# Designing a Minibinder Against Glutaredoxin from *Nitratireductor indicus*

Target, glutaredoxin (possibly one domain of it): MTNSKNGSVILYTTPTCPDCRAVKQWFATEGVAFEERDLSDPQIAEEAKARTGVRVAPIVIIEGQVFYGTFADQKPRLAEALKLTGTAQG

Binder, the starting 91-residue minibinder: SLSRRMRRRIRKIVIALFKVRKLGFSFHERGSAYEITKGMSRRERREFVNILLDLVEEEPEARKFILNMMRNEADVIGEDIVREVMRERNQ

The predicted pose of the binder on its target:
């Protein structure tokens, strides 16, 4: 609803993934709309392999750019890519 | 005590974790049983172990994955709980 200035955001997840939950929670806090894709689905898993080559969730794609690693690793890069208002680097 | 809906959800989660592993994916922390069981009482953790052992019987392809999960994460589930339930199921 409120994320029209950002292109598509895709998040690949696995069940019970703590970093995946952290990314989702942070996206919700920042008002980032995203589409979650469950890696337990063979079609989604094949798609993620073909698009990213990454095998460890969470995997985020923003307008074709791939982000991976723990939430702590990804957060500054995701914030920059999403042009979030609190983007001053701390 | 775990509700029927929660028991069904747990079964689905465990099978989905097996599928993710079979498809070659993971996440950064190994701790799926921990993530499922944190916040559970002792009674609920016993119920969880019984659900896992039921799945071992019902889902041959996931058997090794489930047994490894119980072994590798026994300390976070409750080593005494895992041991007790497995002993009871062998009686």
């Amino acid at each position: 609803m409120t994320n029209s200035k950002n292109g598509s955001v895709i998040l690949y997840t696995t069940p019970t993934c703590p970093d995946c939950r952290a990314v989702k929670q942070w996206f919700a806090t920042e008002g980032v709309a995203f589409e979650e894709r469950d890696l337990s689905d063979p079609q989604i898993a094949e798609e993620a392999k073909a698009r990213t080559g990454v095998r460890v969730a969470p995997i985020v794609i923003i307008e074709g750019q791939v982000f991976y690693g723990t939430f702590a690793d990804q957060k500054p890069r995701l914030a920059e890519a999403l042009k979030l208002t609190g983007t001053a680097q701390g | 005590s775990l509700s029927r809906r929660m028991r069904r959800r747990i079964r689905k989660i465990v099978i989905a974790l097996f599928k993710v592993r079979k498809l070659g994916f993971s996440f950064h922390e190994r701790g799926s049983a921990y993530e499922i069981t944190k916040g559970m009482s002792r009674r609920e953790r016993r119920e969880f172990v019984n659900i896992l052992l039921d799945l071992v019987e019902e889902e041959p392809e996931a058997r090794k994955f489930i047994l490894n999960m119980m072994r590798n994460e026994a300390d976070v589930i409750g080593e005494d709980i895992v041991r007790e339930v497995m002993r009871e199921r062998n009686q």

Every structure, contact and binding effect described here was computed, and none was measured in a laboratory.

## Mutant 1: S to R at position 26

The edit was S to R at position 26, in a binder loop, and its predicted effect was neutral. In the template, the backbone of S26 hydrogen-bonded with the backbones of the target's R55 and A57. R26 kept the bond to R55, lost the one to A57, and laid its longer side chain against the target's V56. The new side-chain contact may have offset the lost backbone bond. The template stayed as it was, with S26.

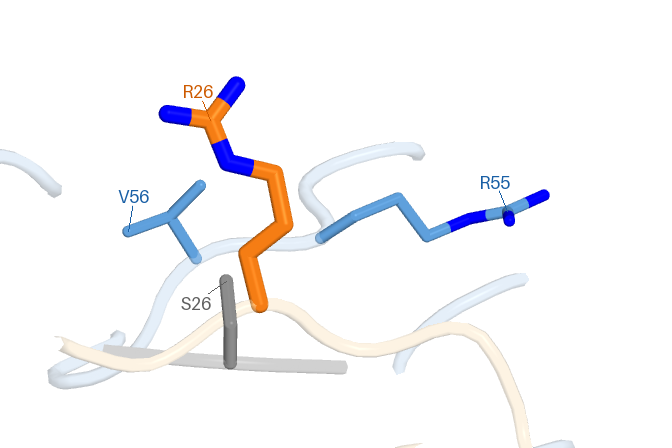
S to R at position 26, with the old side chain in gray, the new one in orange, and the target's R55 and V56 in blue. Only one of the repeated predictions is pictured each time, with dashes for its possible hydrogen bonds; the text goes by what most predictions agree on, which may be fewer bonds.

## Mutant 2: I to V at position 81

In this mutant, I became V at position 81, in the binder's fifth helix. The edit was computed to be neutral. Neither side chain had a lasting contact with the target, and the two differ only slightly in size, both being nonpolar. A small change away from the interface would be expected to matter little. The template was kept, with I81.

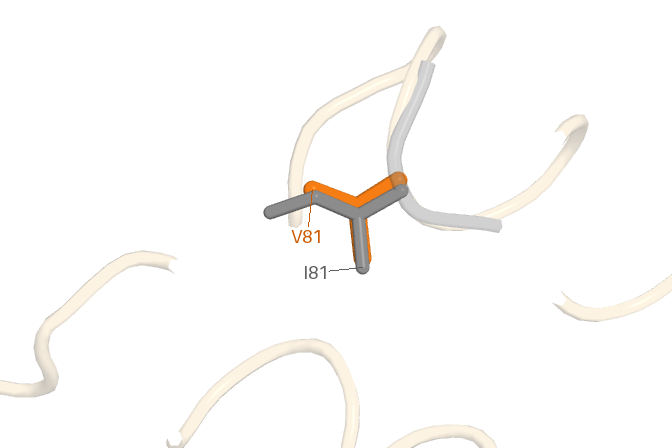
I to V at position 81, where no target residue is close enough to be drawn.

## Mutant 3: G to A at position 24, F to M at position 27, H to Y at position 28

Three neighboring loop edits were made together: G to A at position 24, F to M at position 27 and H to Y at position 28. The combination was computed to be strongly unfavorable. In the template, G24 only grazed the target's R55, while F27 rested against C17 and P18. H28 touched V56, G69 and T70, and its side chain hydrogen-bonded to the backbones of G69 and T70.

The mutant had no reliably modelled placement on the target, so its new contacts cannot be read. Losing the aromatic ring at position 27 may have contributed, but the three edits were never separated. The template was unchanged.

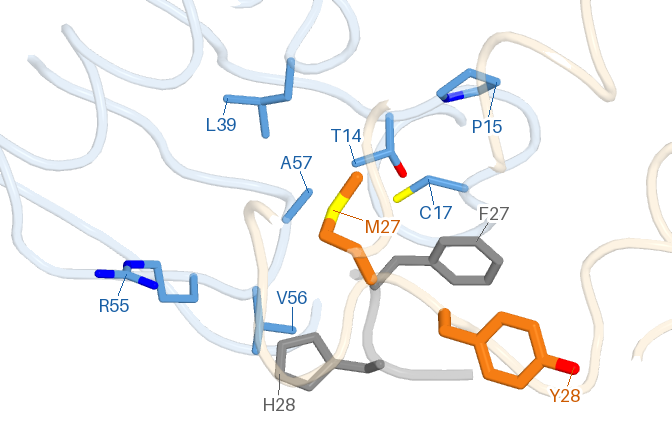
F to M at position 27 and H to Y at position 28, laid onto the earlier design's pose, with the target's T14, P15, C17, L39, R55, V56 and A57.

## Mutant 4: I to F at position 36

The single edit was I to F at position 36, in the binder's second helix, and it was computed to be unfavorable. I36 had packed against the target's T16. F36 is larger and aromatic, yet it held no lasting contact with the target. The likeliest reading is that the bulkier ring did not fit the space that isoleucine had filled. I36 remained in the template.

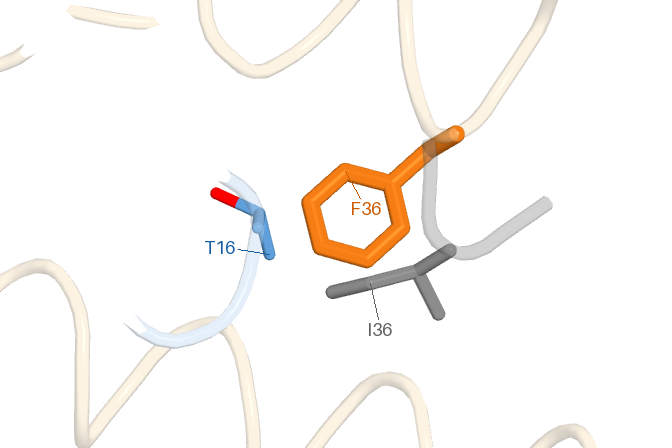
I to F at position 36, with the target's T16.

## Mutant 5: K to V at position 19, S to Y at position 32

This mutant combined K to V at position 19, in helix 1, with S to Y at position 32, in helix 2. The predicted effect of the pair was neutral. V19 still packed against the target's S40, as K19 had. At position 32, the serine side chain's hydrogen bond to T16 gave way to a glancing touch from tyrosine.

Elsewhere, the binder's I13 gained contact with T16, F27 gained T14, and the H28 side chain bonded to the backbone of A57. Meanwhile F25 lost A48 and I36 lost T16. These gains and losses may have roughly cancelled. Neither edit was carried forward.

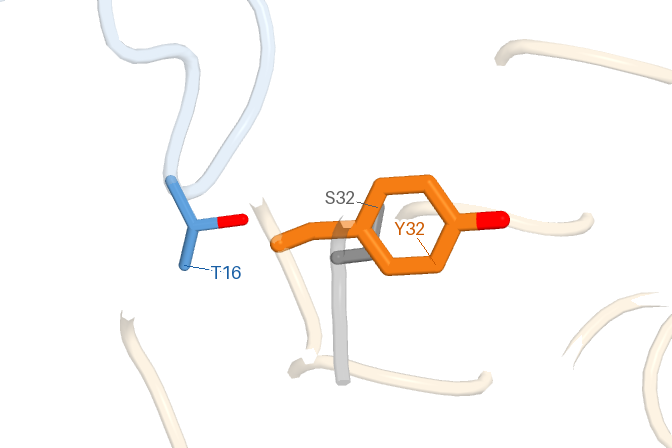
S to Y at position 32, with the target's T16.

## Mutant 6: V to S at position 20, F to Y at position 25

Here V became S at position 20, in helix 1, and F became Y at position 25, in the following loop. The predicted effect was strongly negative. V20 had packed against the target's T14, L39 and S40. F25 had a broader footprint, covering L39, A45, A48, K49 and the side of R55.

The model gave no dependable placement for this mutant, so the replacement contacts are unknown. Both edits add polarity to largely nonpolar contact areas, which may have hurt, though their shares cannot be divided. The template kept V20 and F25.

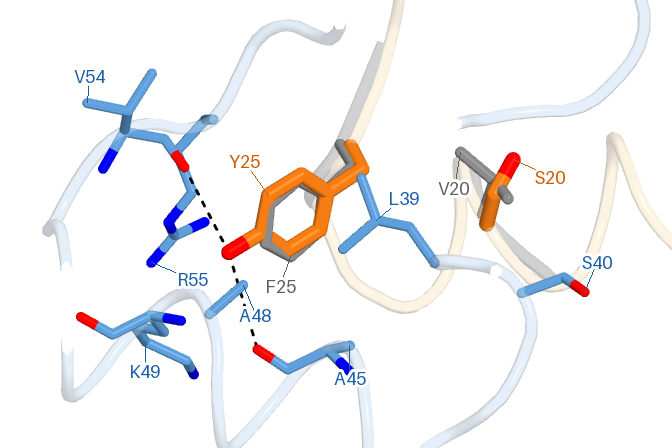
V to S at position 20 and F to Y at position 25, with the target's L39, S40, A45, A48, K49, V54 and R55.

## Mutant 7: L to Y at position 23

The edit was L to Y at position 23, near the end of helix 1, and it was computed to be favorable. Y23 touched the same target residues as L23 had: S40, P42 and A45. The binder's backbone at this position also kept its hydrogen bond to K49.

The contact list therefore does not account for the gain. One possibility is that tyrosine, being larger and partly polar, covers this mixed surface more fully. Y23 entered the template.

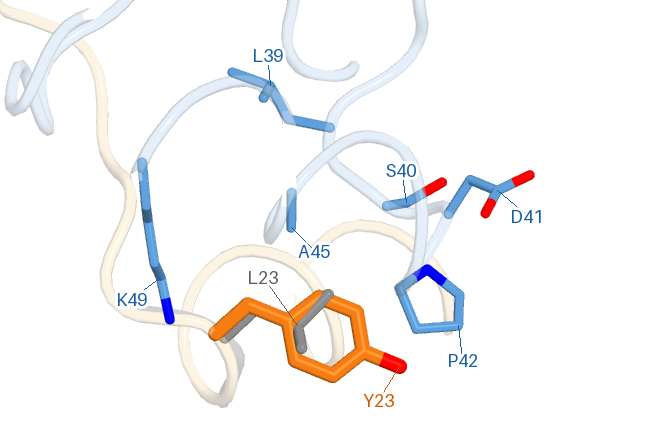
L to Y at position 23, with the target's L39, S40, D41, P42, A45 and K49.

## Mutant 8: S to R at position 26, H to N at position 28

Two loop edits were paired: S to R at position 26 and H to N at position 28. Together their predicted effect was positive. R26 preserved the backbone pairing with the target's R55. In this template H28 only skimmed D19 and T70, and N28 made no lasting contact at all. The binder's I13 gained packing against T16.

S to R had been neutral by itself in the earlier template, so the gain may depend on N28 or on the combination. With little contact to lose at position 28, the smaller polar side chain was plausibly tolerated. Both R26 and N28 were carried forward.

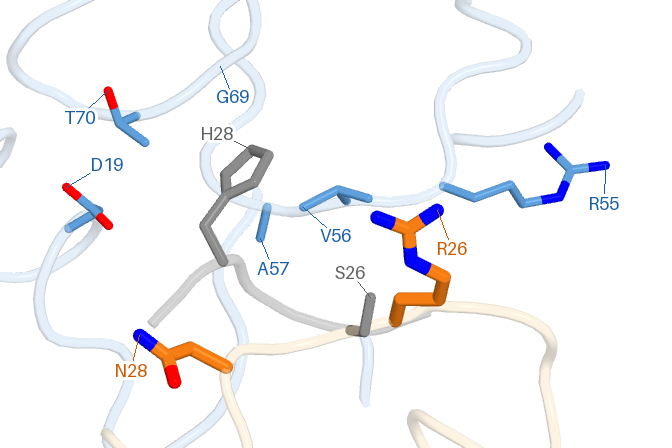
S to R at position 26 and H to N at position 28, with the target's D19, R55, V56, A57, G69 and T70.

## Mutant 9: F to Q at position 25, G to T at position 31

This mutant carried F to Q at position 25 and G to T at position 31, in helix 2. It was computed to be strongly unfavorable. F25 had covered the target's L39, A45, A48, K49 and R55, whereas G31 had come only lightly against T16 and P18.

No trustworthy arrangement of the mutant on the target emerged. Glutamine is polar and lacks an aromatic ring, so it probably replaces phenylalanine poorly against L39 and the alanines. The added bulk at position 31 could also have mattered. The template stood unchanged.

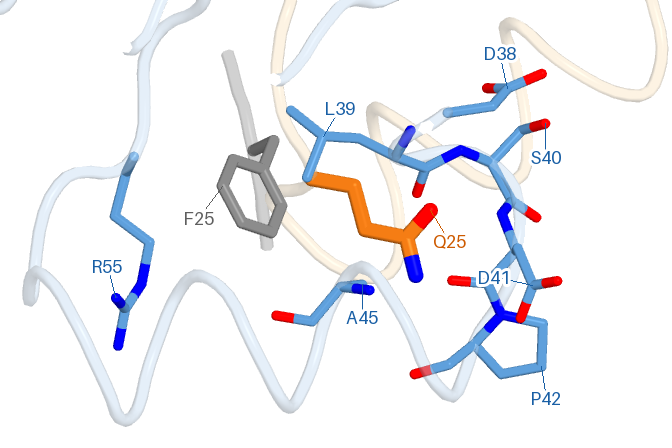
F to Q at position 25, laid onto the earlier design's pose, with the target's D38, L39, S40, D41, P42, A45 and R55.

## Mutant 10: A to V at position 16, L to D at position 17

Two adjacent helix 1 edits were made, A to V at position 16 and L to D at position 17. The predicted effect was strongly negative. A16 had lightly touched the target's P15 and S40, while L17 had packed against P15.

The mutant's position on the target could not be modelled with confidence. Aspartate puts a negative charge where a nonpolar side chain had met proline, a plausible source of harm. The extra bulk of V16 was not tested alone, so the blame stays shared. A16 and L17 remained.

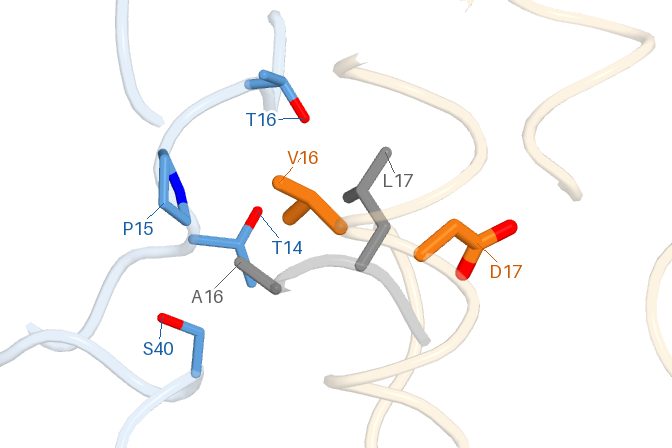
A to V at position 16 and L to D at position 17, with the target's T14, P15, T16 and S40.

## Mutant 11: L to W at position 17, F to D at position 25, G to V at position 31

The three edits were L to W at position 17, F to D at position 25 and G to V at position 31. As a set, they were computed to be strongly unfavorable. They replaced L17's packing on the target's P15, F25's broad contact with L39, A45, A48, K49 and R55, and G31's light approach to T16 and P18.

Again, the modelled placement was too uncertain to supply new contacts. A charged, nonaromatic aspartate is a poor match for F25's largely nonpolar surroundings, but the other two edits may also have contributed. None was adopted.

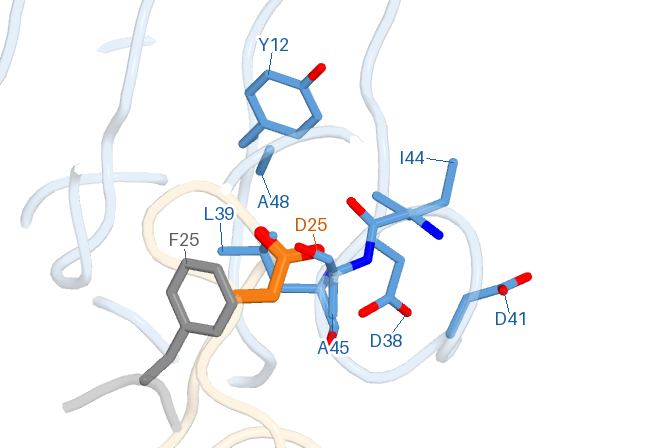
F to D at position 25, laid onto the earlier design's pose, with the target's Y12, D38, L39, D41, I44, A45 and A48.

## Mutant 12: I to Y at position 13, A to K at position 16, F to Y at position 25

This mutant joined I to Y at position 13, A to K at position 16 and F to Y at position 25. Its predicted effect was strongly negative, even though some contacts were gained. K16 packed against the target's P15 and S40 and formed a salt bridge with the target's D38. The Y25 side chain hydrogen-bonded to the backbones of A45 and K49.

Against this, Y25 lost packing on A48 and K49, and Y13 lost I13's contact with T16. V20 no longer packed on L39, I36 no longer packed on T16, and Y23's backbone bond to K49 was gone. The new polar contacts apparently did not repay the lost packing. The template was retained.

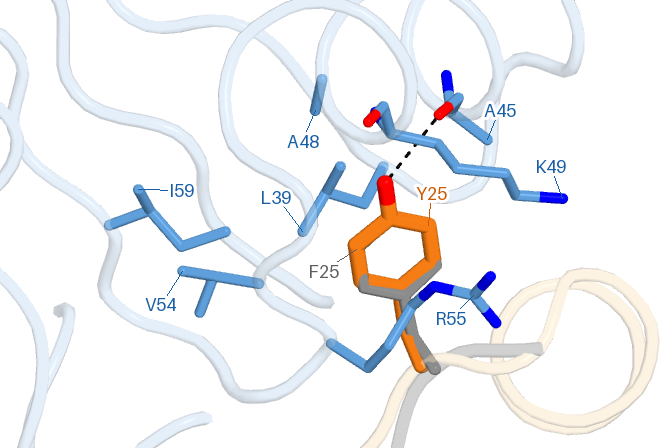
F to Y at position 25, with the target's L39, A45, A48, K49, V54, R55 and I59.

## Mutant 13: Y to S at position 23, E to H at position 35

The edits were Y to S at position 23 and E to H at position 35, in helix 2. Together they were computed to be neutral. S23 kept the backbone bond to the target's K49 but lost Y23's packing on S40, D41, P42 and A45. H35 still packed against T16, but lost P18 and the salt bridge with R21.

Three more contacts disappeared: I13 with T16, V20 with L39, and F25 with A48. The contacts do not explain why so many losses left the prediction level. The template kept Y23 and E35.

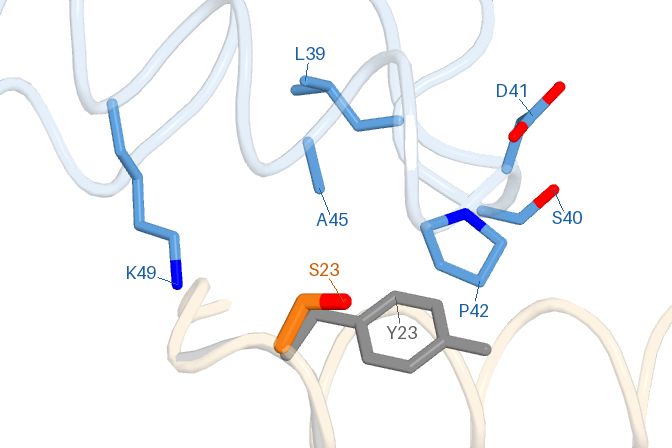
Y to S at position 23, with the target's L39, S40, D41, P42, A45 and K49.

## Mutant 14: K to R at position 19

The only edit was K to R at position 19, in helix 1, and its predicted effect was neutral. R19 packed against the target's S40 just as K19 had. Some neighboring contacts faded: V20 with L39, Y23 with D41, and E35 with P18. Since both side chains are long and positively charged, a similar result is unsurprising. K19 stayed in the template.

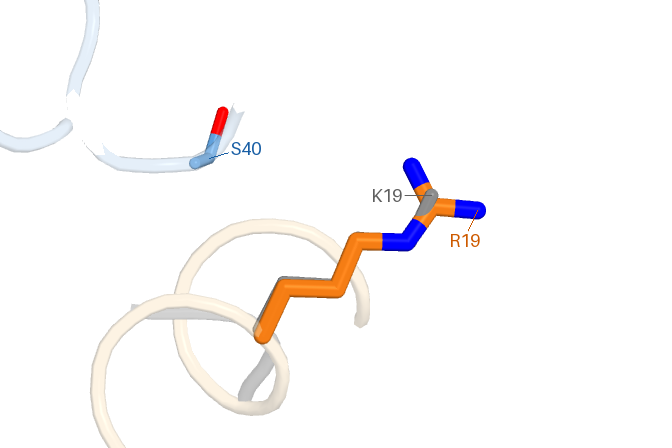
K to R at position 19, with the target's S40.

## Mutant 15: K to L at position 19, T to V at position 37, E to Q at position 73

Three edits were combined: K to L at position 19, T to V at position 37, at the end of helix 2, and E to Q at position 73, in helix 4. The set was computed to be favorable. L19 touched the target's S40 more lightly than K19 had, and positions 37 and 73 had no lasting target contact before or after.

The gains lay elsewhere. R26's backbone paired with A57, F27 packed on T14, and S32 bonded to T16 through its backbone instead of its side chain. Y23 lost D41. The added backbone pairing may have helped, but no edit can be credited alone. L19, V37 and Q73 all joined the template.

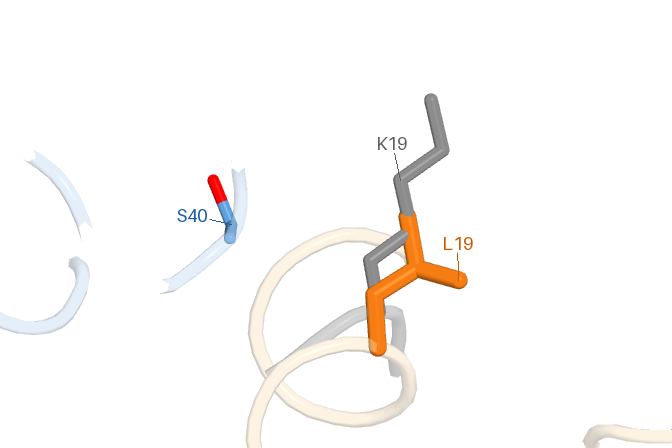
K to L at position 19, with the target's S40.

## Mutant 16: Y to H at position 23, F to L at position 25

This mutant paired Y to H at position 23 with F to L at position 25. The predicted effect was strongly negative. H23 kept the target's P42 and A45, along with the backbone bond to K49, but lost S40. L25 kept L39, A45, K49 and R55, but lost A48 and I59.

Leucine is smaller than phenylalanine and has no aromatic ring, so it may have filled this part of the target less completely. The histidine could also have contributed. The template kept Y23 and F25.

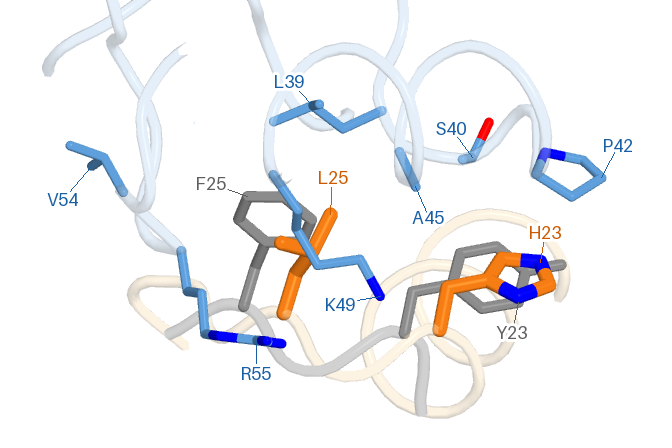
Y to H at position 23 and F to L at position 25, with the target's L39, S40, P42, A45, K49, V54 and R55.

## The final design

The best design overall was the template formed at mutant 15, carrying L19, Y23, R26, N28, V37 and Q73. It was predicted to be far better than the starting design.

Final binder: SLSRRMRRRIRKIVIALFLVRKYGFRFNERGSAYEIVKGMSRRERREFVNILLDLVEEEPEARKFILNMMRNQADVIGEDIVREVMRERNQ

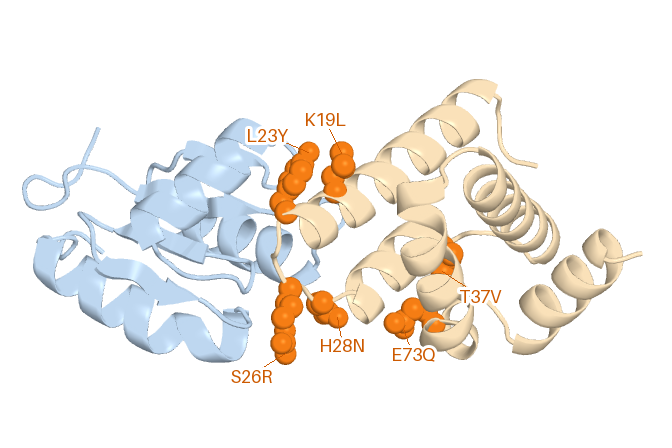
The whole final complex, with the target in pale blue, the binder in pale orange, and the side chains that differ from the start as orange spheres.

## What this target wants from a binder

The predictions most consistently favor phenylalanine at binder position 25. It covers the target's L39, A45, A48, K49, R55 and I59, and every mutant that replaced it, with Y, Q, D or L, was strongly unfavorable. Each also carried other edits, so the evidence is consistent but not isolated.

Along helix 1, nonpolar L17 and V20 suit the target's P15 and the T14, L39 and S40 patch. The mutants that changed them were strongly unfavorable, again in company. At position 23, tyrosine was favorable over leucine on its own, although serine was neutral when paired with H35. In helix 2, the predictions favor I36 against T16, since phenylalanine alone was unfavorable there.

Other positions seem more forgiving. R was neutral at position 19, while L there belonged to a favorable set. Position 26 contributes mainly through its backbone, and R was accepted there. E35 forms a salt bridge with the target's R21, but its loss alongside Y23 was neutral, so that bridge is not shown to be essential.

The predictions advise against placing polar or charged side chains at position 25, or a larger ring at position 36. They also urge caution with bundled changes to the loop at positions 24, 27 and 28, and with added bulk at positions 16 and 31, where the individual effects remain unresolved.